User: An arginine juts from a helix beside a run of loops on my target, a bacterial DUF2442 domain-containing protein. What does this site want from a nanobody?

Target: MIYPIAGYKGGNKISRIINVTANDDYTLLIEFEHGNQIRFNMEEMVRKLPYNAISDLEIFKKFRVEDTAICWDADKPTLIPLRLTVDNILFTIRG

Starting nanobody: EVQLVESGGGVVQPGGSLRLSCAASGFTFSRKVMYWYRQAAGIERELIAAINSRGYADYVDSVKGRFTISRDNSENTMYLQMNSLRAEDTGLYYCATILVDSGGPLAVYWGQGTLVTVSS

Predicted structure:
Amino acid sequence: MIYPIAGYKGGNKISRIINVTANDDYTLLIEFEHGNQIRFNMEEMVRKLPYNAISDLEIFKKFRVEDTAICWDADKPTLIPLRLTVDNILFTIRG
Amino acid sequence: EVQLVESGGGVVQPGGSLRLSCAASGFTFSRKVMYWYRQAAGIERELIAAINSRGYADYVDSVKGRFTISRDNSENTMYLQMNSLRAEDTGLYYCATILVDSGGPLAVYWGQGTLVTVSS
């Protein structure tokens, strides 16, 4: 368990992801329903476990979008699949 | 054809050192993240270290400070320097990489492994 539950209060609605663009600088542009956007910078995260695999830009750009997560899947359950949830993103941004 | 060939395993006393090598071919080694895994008898393979194409390395806690992963892109070879070896480091050591197959999902490629035995 990584993120502090005490950092979130009830009442916040998690919007659904409608589009994700991955850029060569390891940023994701995440578009949510109703027009909200987050630009999420993963440059430091991809240097460390468990995110090392997506430091390969070919892998970084090969993701699958779920309603509340971004997933990088492989045919074997090892370092991949990686799953980056909206909750993970919001926790990281707030510090 | 993707090939990963480990070498350098052997028998060593506790506190000793070994250096493993992984010779790679069949893909653009210099642009890929490379991994070391190990497998003790009766358990699943475990990741122990990774190194990205720019040389940034990270380790699991159990080997941090004792093992050093490195790469020589001109020789298409990855290394694992293992110091202060312990009995629990005994196992089969694999190098691995993850590639994007054409039209398919991500695929993990493995070598055949090299055996490390730490015993008195």

Model: That arginine is the target's R47, and the binder's CDR2 lies against it. Every structure here is predicted, and every effect is a computed judgment of the modelled interface, not a measurement. Each round is compared with the parent sequence, the best design so far, and only favorable rounds carry forward.

User: What does Y35M+Y56E+A107L+V108H do?

Model: Binder Y35 touches target A53 and L79, Y56 rests on R47, and A107 and V108 graze D75. The set is computed to be neutral. Binder E56 forms a salt bridge with R47 and H108 reaches target L79, but M35 loses the hydrogen bond to A53, so gains and losses may cancel.

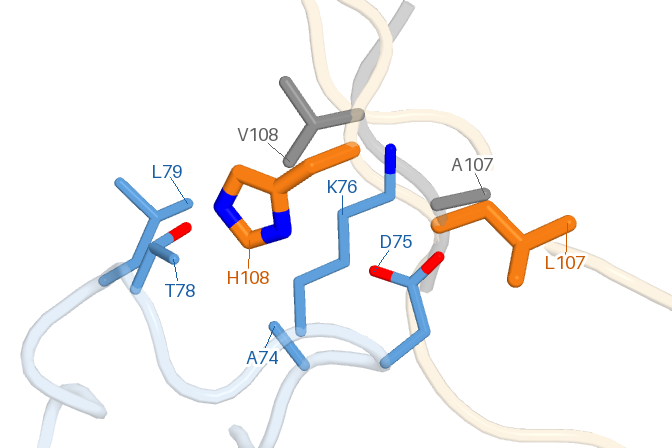
V108H and A107L near target D75 and L79, with old side chains gray, new ones orange and target residues blue. Each close-up shows one of several predicted models, with close polar atoms joined by dashes; the discussion ignores those that don't recur across predictions.

User: And A50Y+Y56D+G104Q?

Model: These positions meet target N52, R47 and K62, respectively. The combination is computed to be unfavorable, and no reliable pose emerges. Tyrosine might crowd N52 where alanine fits, but no replacement is isolated.

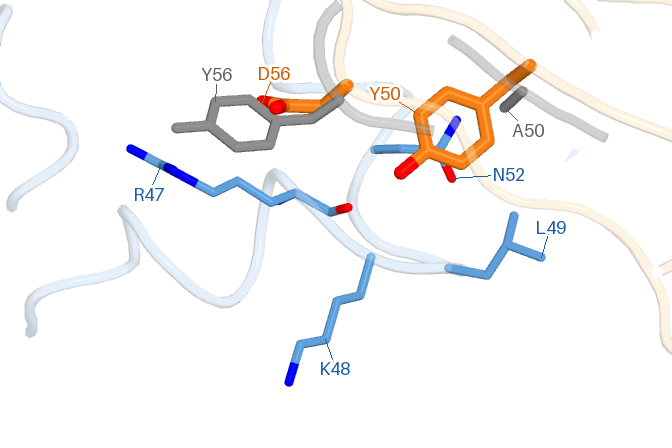
A50Y and Y56D near target R47 and N52.

User: What about L106N, in CDR3?

Model: The leucine lies against target I59, D73 and A74, pairing its backbone with D75. This replacement is computed to be favorable and enters the parent sequence. Asparagine keeps the I59 and D75 contacts and hydrogen-bonds to the D73 backbone through both backbone and side chain. Its amide probably suits this polar loop edge.

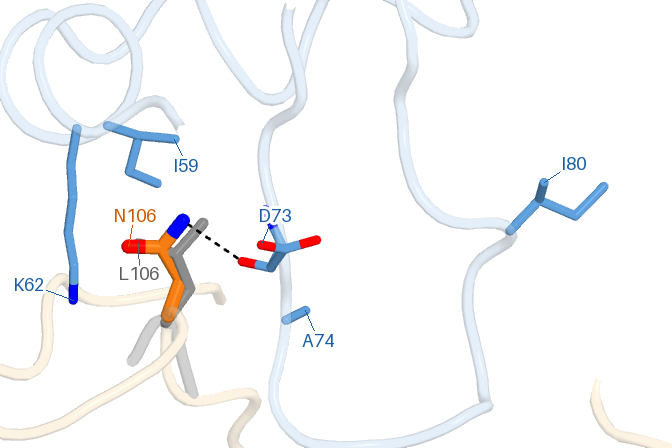
L106N near target I59, D73 and A74.

User: How does Y56R+N106F+V108Y fare?

Model: Binder Y56 hydrogen-bonds to target R47, N106 to D73 and D75, and V108 to D75 and K76. The round is computed to be strongly unfavorable, leaving the binder's placement uncertain. Repulsion between the arginines and added bulk in CDR3 could both contribute.

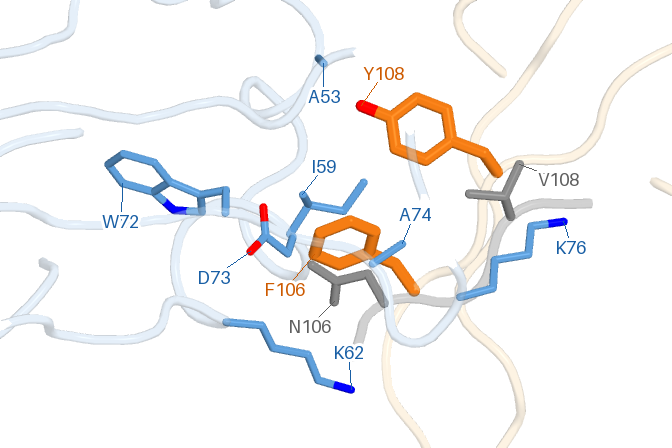
N106F and V108Y near target I59, D73 and K76.

User: And D58M?

Model: D58, in CDR2, nestles against target K48 and L49 and hydrogen-bonds to the L49 backbone. Methionine is computed to be strongly unfavorable. There is no dependable pose to inspect, but losing that hydrogen bond is a plausible cause.

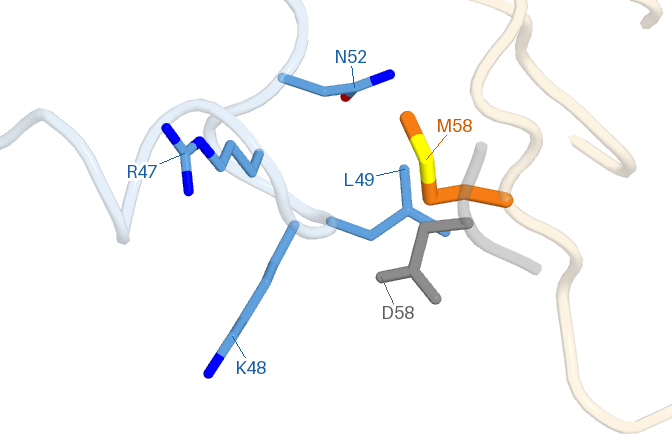
D58M near target K48 and L49.

User: What happens with G104N+P105D+N106F+A107N?

Model: Binder G104 bonds to target K62, while P105, N106 and A107 follow the target's loop from D73 to D75. Together the replacements are computed to be neutral. F106 trades hydrogen bonds for wider packing that includes target W72, D105 makes a salt bridge with K76, and N104 bonds to K62. These contacts may offset the lost backbone pairing.

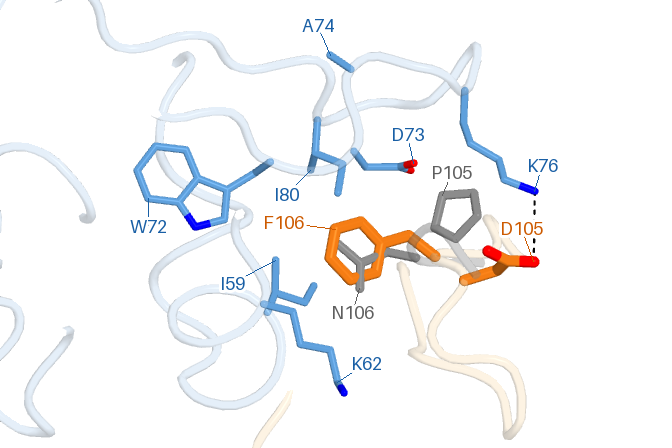
N106F and P105D near target I59, W72 and K76.

User: What about D58Y?

Model: The aspartate holds target K48 and L49, and exchanging it for tyrosine is computed to be strongly unfavorable. The binder finds no clear placement. A bulky ring probably cannot reproduce the short acid's approach to the L49 backbone.

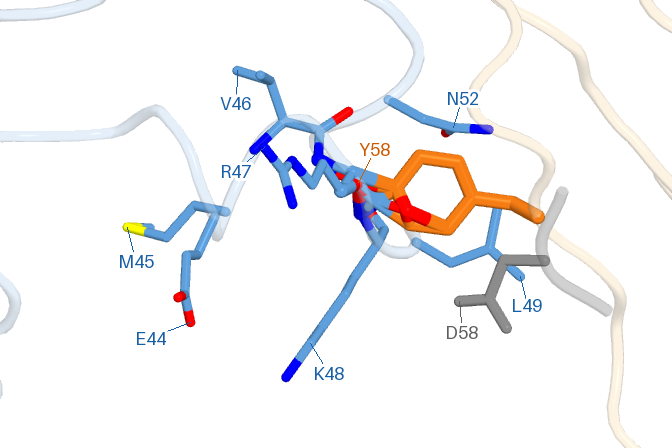
D58Y near target R47, K48 and L49.

User: And V108Y alone?

Model: The valine rests on target K76, its backbone bonding to D75 and K76. Tyrosine is computed to be unfavorable. It lies against target A74 and L79 and keeps the D75 bond, but gives up K76, which may explain the cost.

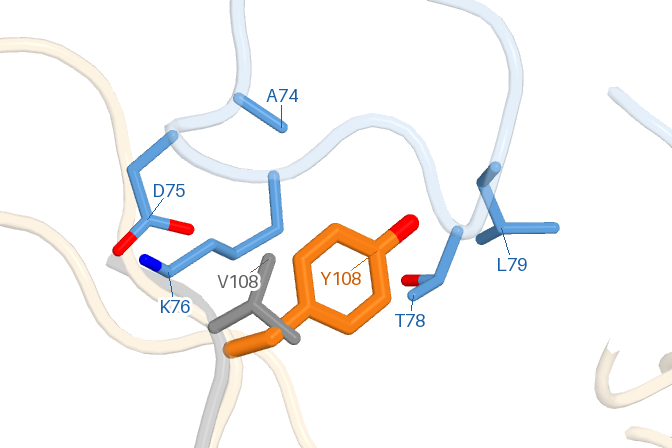
V108Y near target A74, K76 and L79.

User: How about Y56G+D101I+G104N+N106F?

Model: Binder Y56 touches target R47, D101 and G104 bond to K62, and N106 bonds to D73 and D75. This set is computed to be unfavorable. G56 lets go of R47, binder R54 loses a salt bridge to target E43, and F106 keeps the backbone pairing without the side-chain bond. The cost may be shared among them.

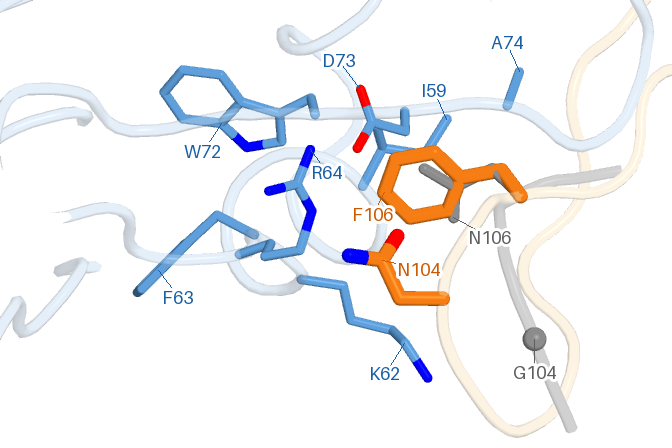
N106F and G104N near target K62, W72 and D73.

User: What does Y35R+Y56F+Y59F do?

Model: The three tyrosines touch target A53, R47 and, faintly, L49. Replacing them is computed to be neutral. R35 only skims the target, F56 still leans on R47, and F59 stays peripheral, suggesting that these hydroxyls are dispensable.

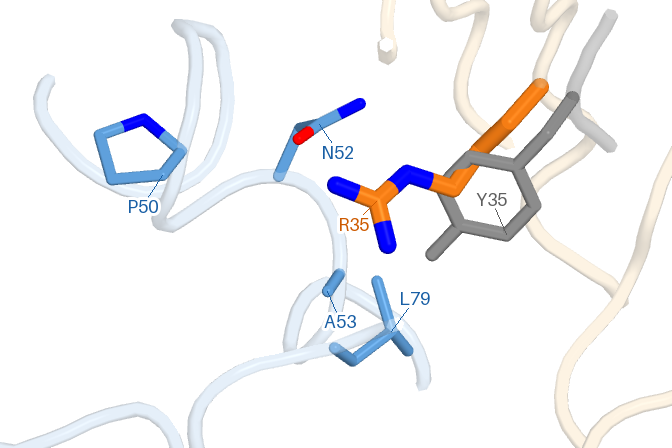
Y35R near target N52, A53 and L79.

User: And Y56N?

Model: The tyrosine lies along target R47 and hydrogen-bonds to it. Asparagine is computed to make no real difference. It still touches R47, so the ring appears unnecessary.

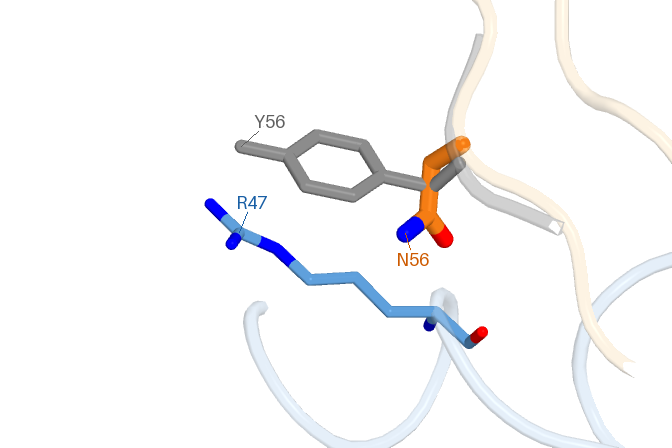
Y56N beside target R47.

User: What about R54W+Y56E+A107H?

Model: Binder R54 pairs with target E43 but sits near the like charge of R47. Y56 touches R47, and A107 grazes target D75. Computed to be favorable, this trio joins the parent sequence. W54 settles against target Y26 and R47, E56 forms a salt bridge with R47, and H107 hydrogen-bonds to D75. Turning repulsion into attraction probably helps, though Y56E also appears in a neutral round and cannot take the credit alone.

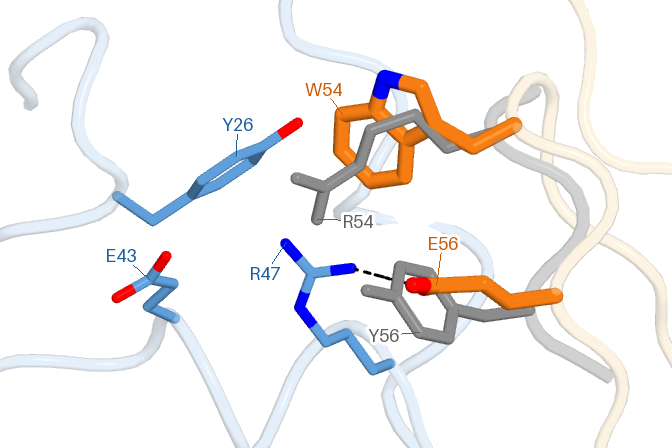
R54W and Y56E near target Y26, E43 and R47.

User: And S102Q?

Model: This CDR3 serine only brushes target K62. The replacement is computed to be neutral. Glutamine engages no further, probably because the position lies at the interface's rim.

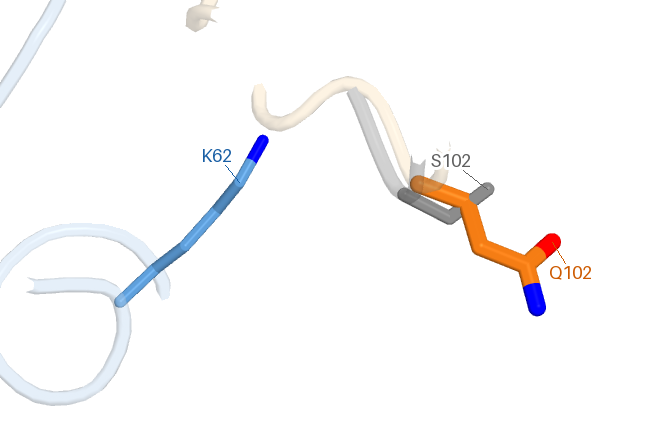
S102Q beside target K62.

User: How does E56D fare?

Model: The glutamate forms a salt bridge with target R47. Shortening it is computed to be neutral. Aspartate keeps the bridge, so either acid seems able to reach the flexible arginine.

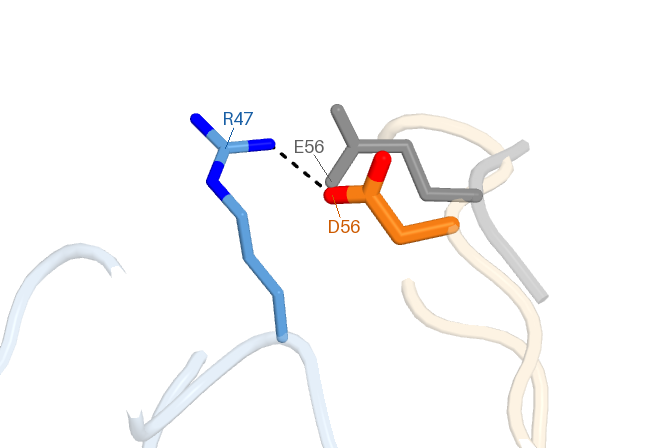
E56D beside target R47.

User: What about D58K?

Model: The aspartate sits against target K48 and bonds to the L49 backbone. Reversing its charge is computed to be strongly unfavorable. Lysine still touches L49 but loses both the bond and K48, and binder A50 parts from target N52. Since uncharged replacements also fare badly, repulsion is probably only part of the reason.

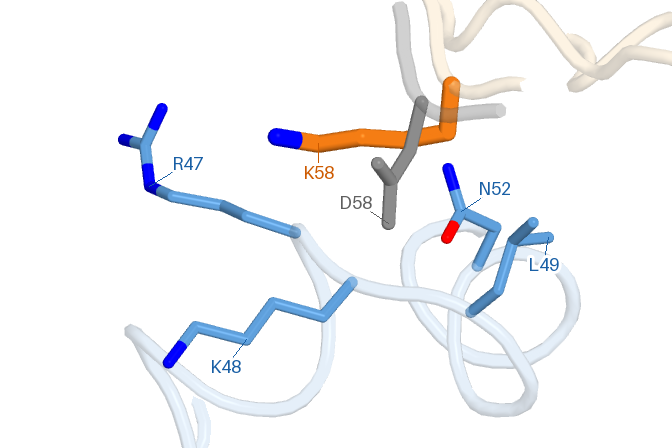
D58K near target K48, L49 and N52.

User: And W54R+E56G+N106F?

Model: Binder W54 touches target Y26 and R47, E56 pairs with R47, and N106 bonds to K62, D73 and D75. The result is computed to be strongly unfavorable, with no trustworthy pose. Restoring a positive charge near R47 while removing the acid is a likely burden, and F106 may add to it.

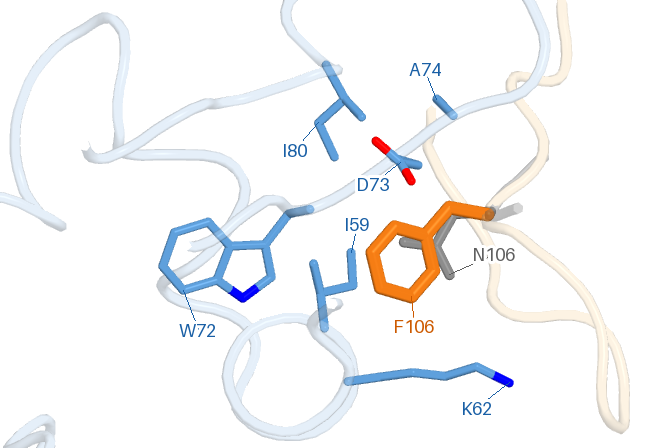
N106F near target I59, K62 and D73.

User: What happens with A50N+W54P+P105A+N106Y?

Model: Binder A50 meets target N52, W54 covers Y26 and R47, and P105 and N106 line the loop around D73. This combination is computed to be strongly unfavorable. The pose is unresolved, so contacts cannot explain it, though proline might distort CDR2.

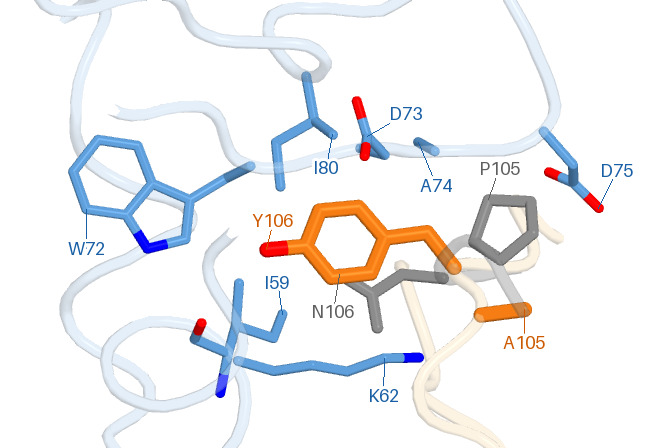
N106Y and P105A laid onto the earlier design's pose, near target D73, A74 and D75.

User: How about V33S+Y35S+D101S+N106H?

Model: Binder V33 touches target N52, Y35 meets A53 and L79, D101 bonds to K62, and N106 bonds to K62, D73 and D75. The set is computed to be favorable and carries into the parent sequence. S33 hydrogen-bonds to the target's N52 backbone and D56. H106 keeps the backbone pairing, lies against I59 and K62, and bonds to the K62 backbone. S35 and S101 hardly touch the target, so S33 and H106 are the likelier contributors, though neither is isolated.

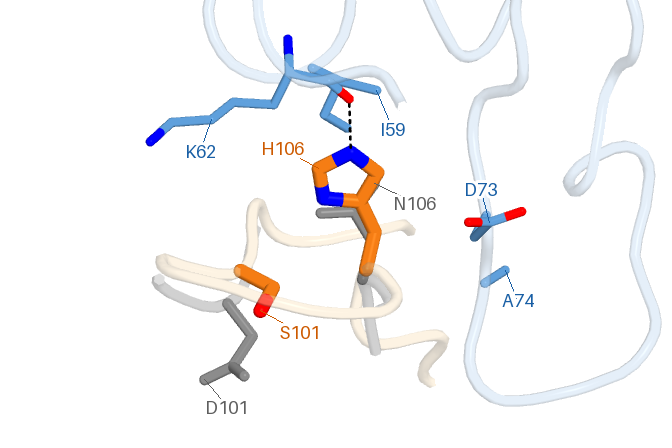
N106H and D101S near target I59, K62 and D73.

User: And K32R+D58T+P105R?

Model: Binder K32 pairs with target D56, binder D58 holds K48 and L49, and P105 rests on the loop around D73. The round is computed to be strongly unfavorable. R32 bridges to both target D56 and E58, but T58 loses K48 and the L49 hydrogen bond, and R105 scarcely reaches the loop. Given the single replacements at that position, D58T is the leading suspect.

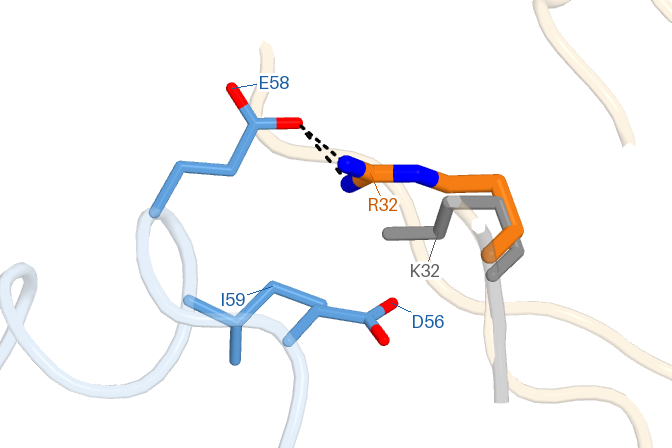
K32R near target D56, E58 and I59.

User: Which design comes out best, and what does it teach?

Model: The best carries V33S+Y35S+R54W+Y56E+D101S+L106H+A107H. It is computed to be far more favorable than the start, with a confidently predicted interface.

Its sequence: EVQLVESGGGVVQPGGSLRLSCAASGFTFSRKSMSWYRQAAGIERELIAAINSWGEADYVDSVKGRFTISRDNSENTMYLQMNSLRAEDTGLYYCATILVSSGGPHHVYWGQGTLVTVSS

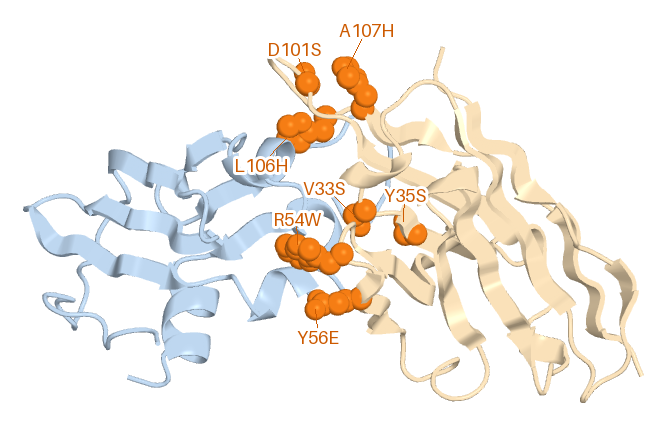
The final complex, with the target pale blue, the binder pale orange and side chains that differ from the start as orange spheres.

The predictions most clearly favor keeping aspartate at binder position 58, against target K48 and L49. Around target R47 they favor tryptophan at 54 with either acid at 56, a pairing supported only as part of a group.

In CDR3 they favor backbone pairing with target D73 and D75, and a side chain at 106 that can both pack and hydrogen-bond, such as asparagine or histidine. Valine suits 108, beside target K76. The best model also keeps binder K32 against target D56, small residues at 33 and 50 by target N52, hydrophobic I98 and V100 on target I59, and H107 bonded to target D75, though their separate contributions are unknown.

They disfavor replacing binder D58 or putting tyrosine at 108. Less certainly, they discourage positive charge beside target R47 and phenylalanine or tyrosine at 106, neither of which appears in a favorable round.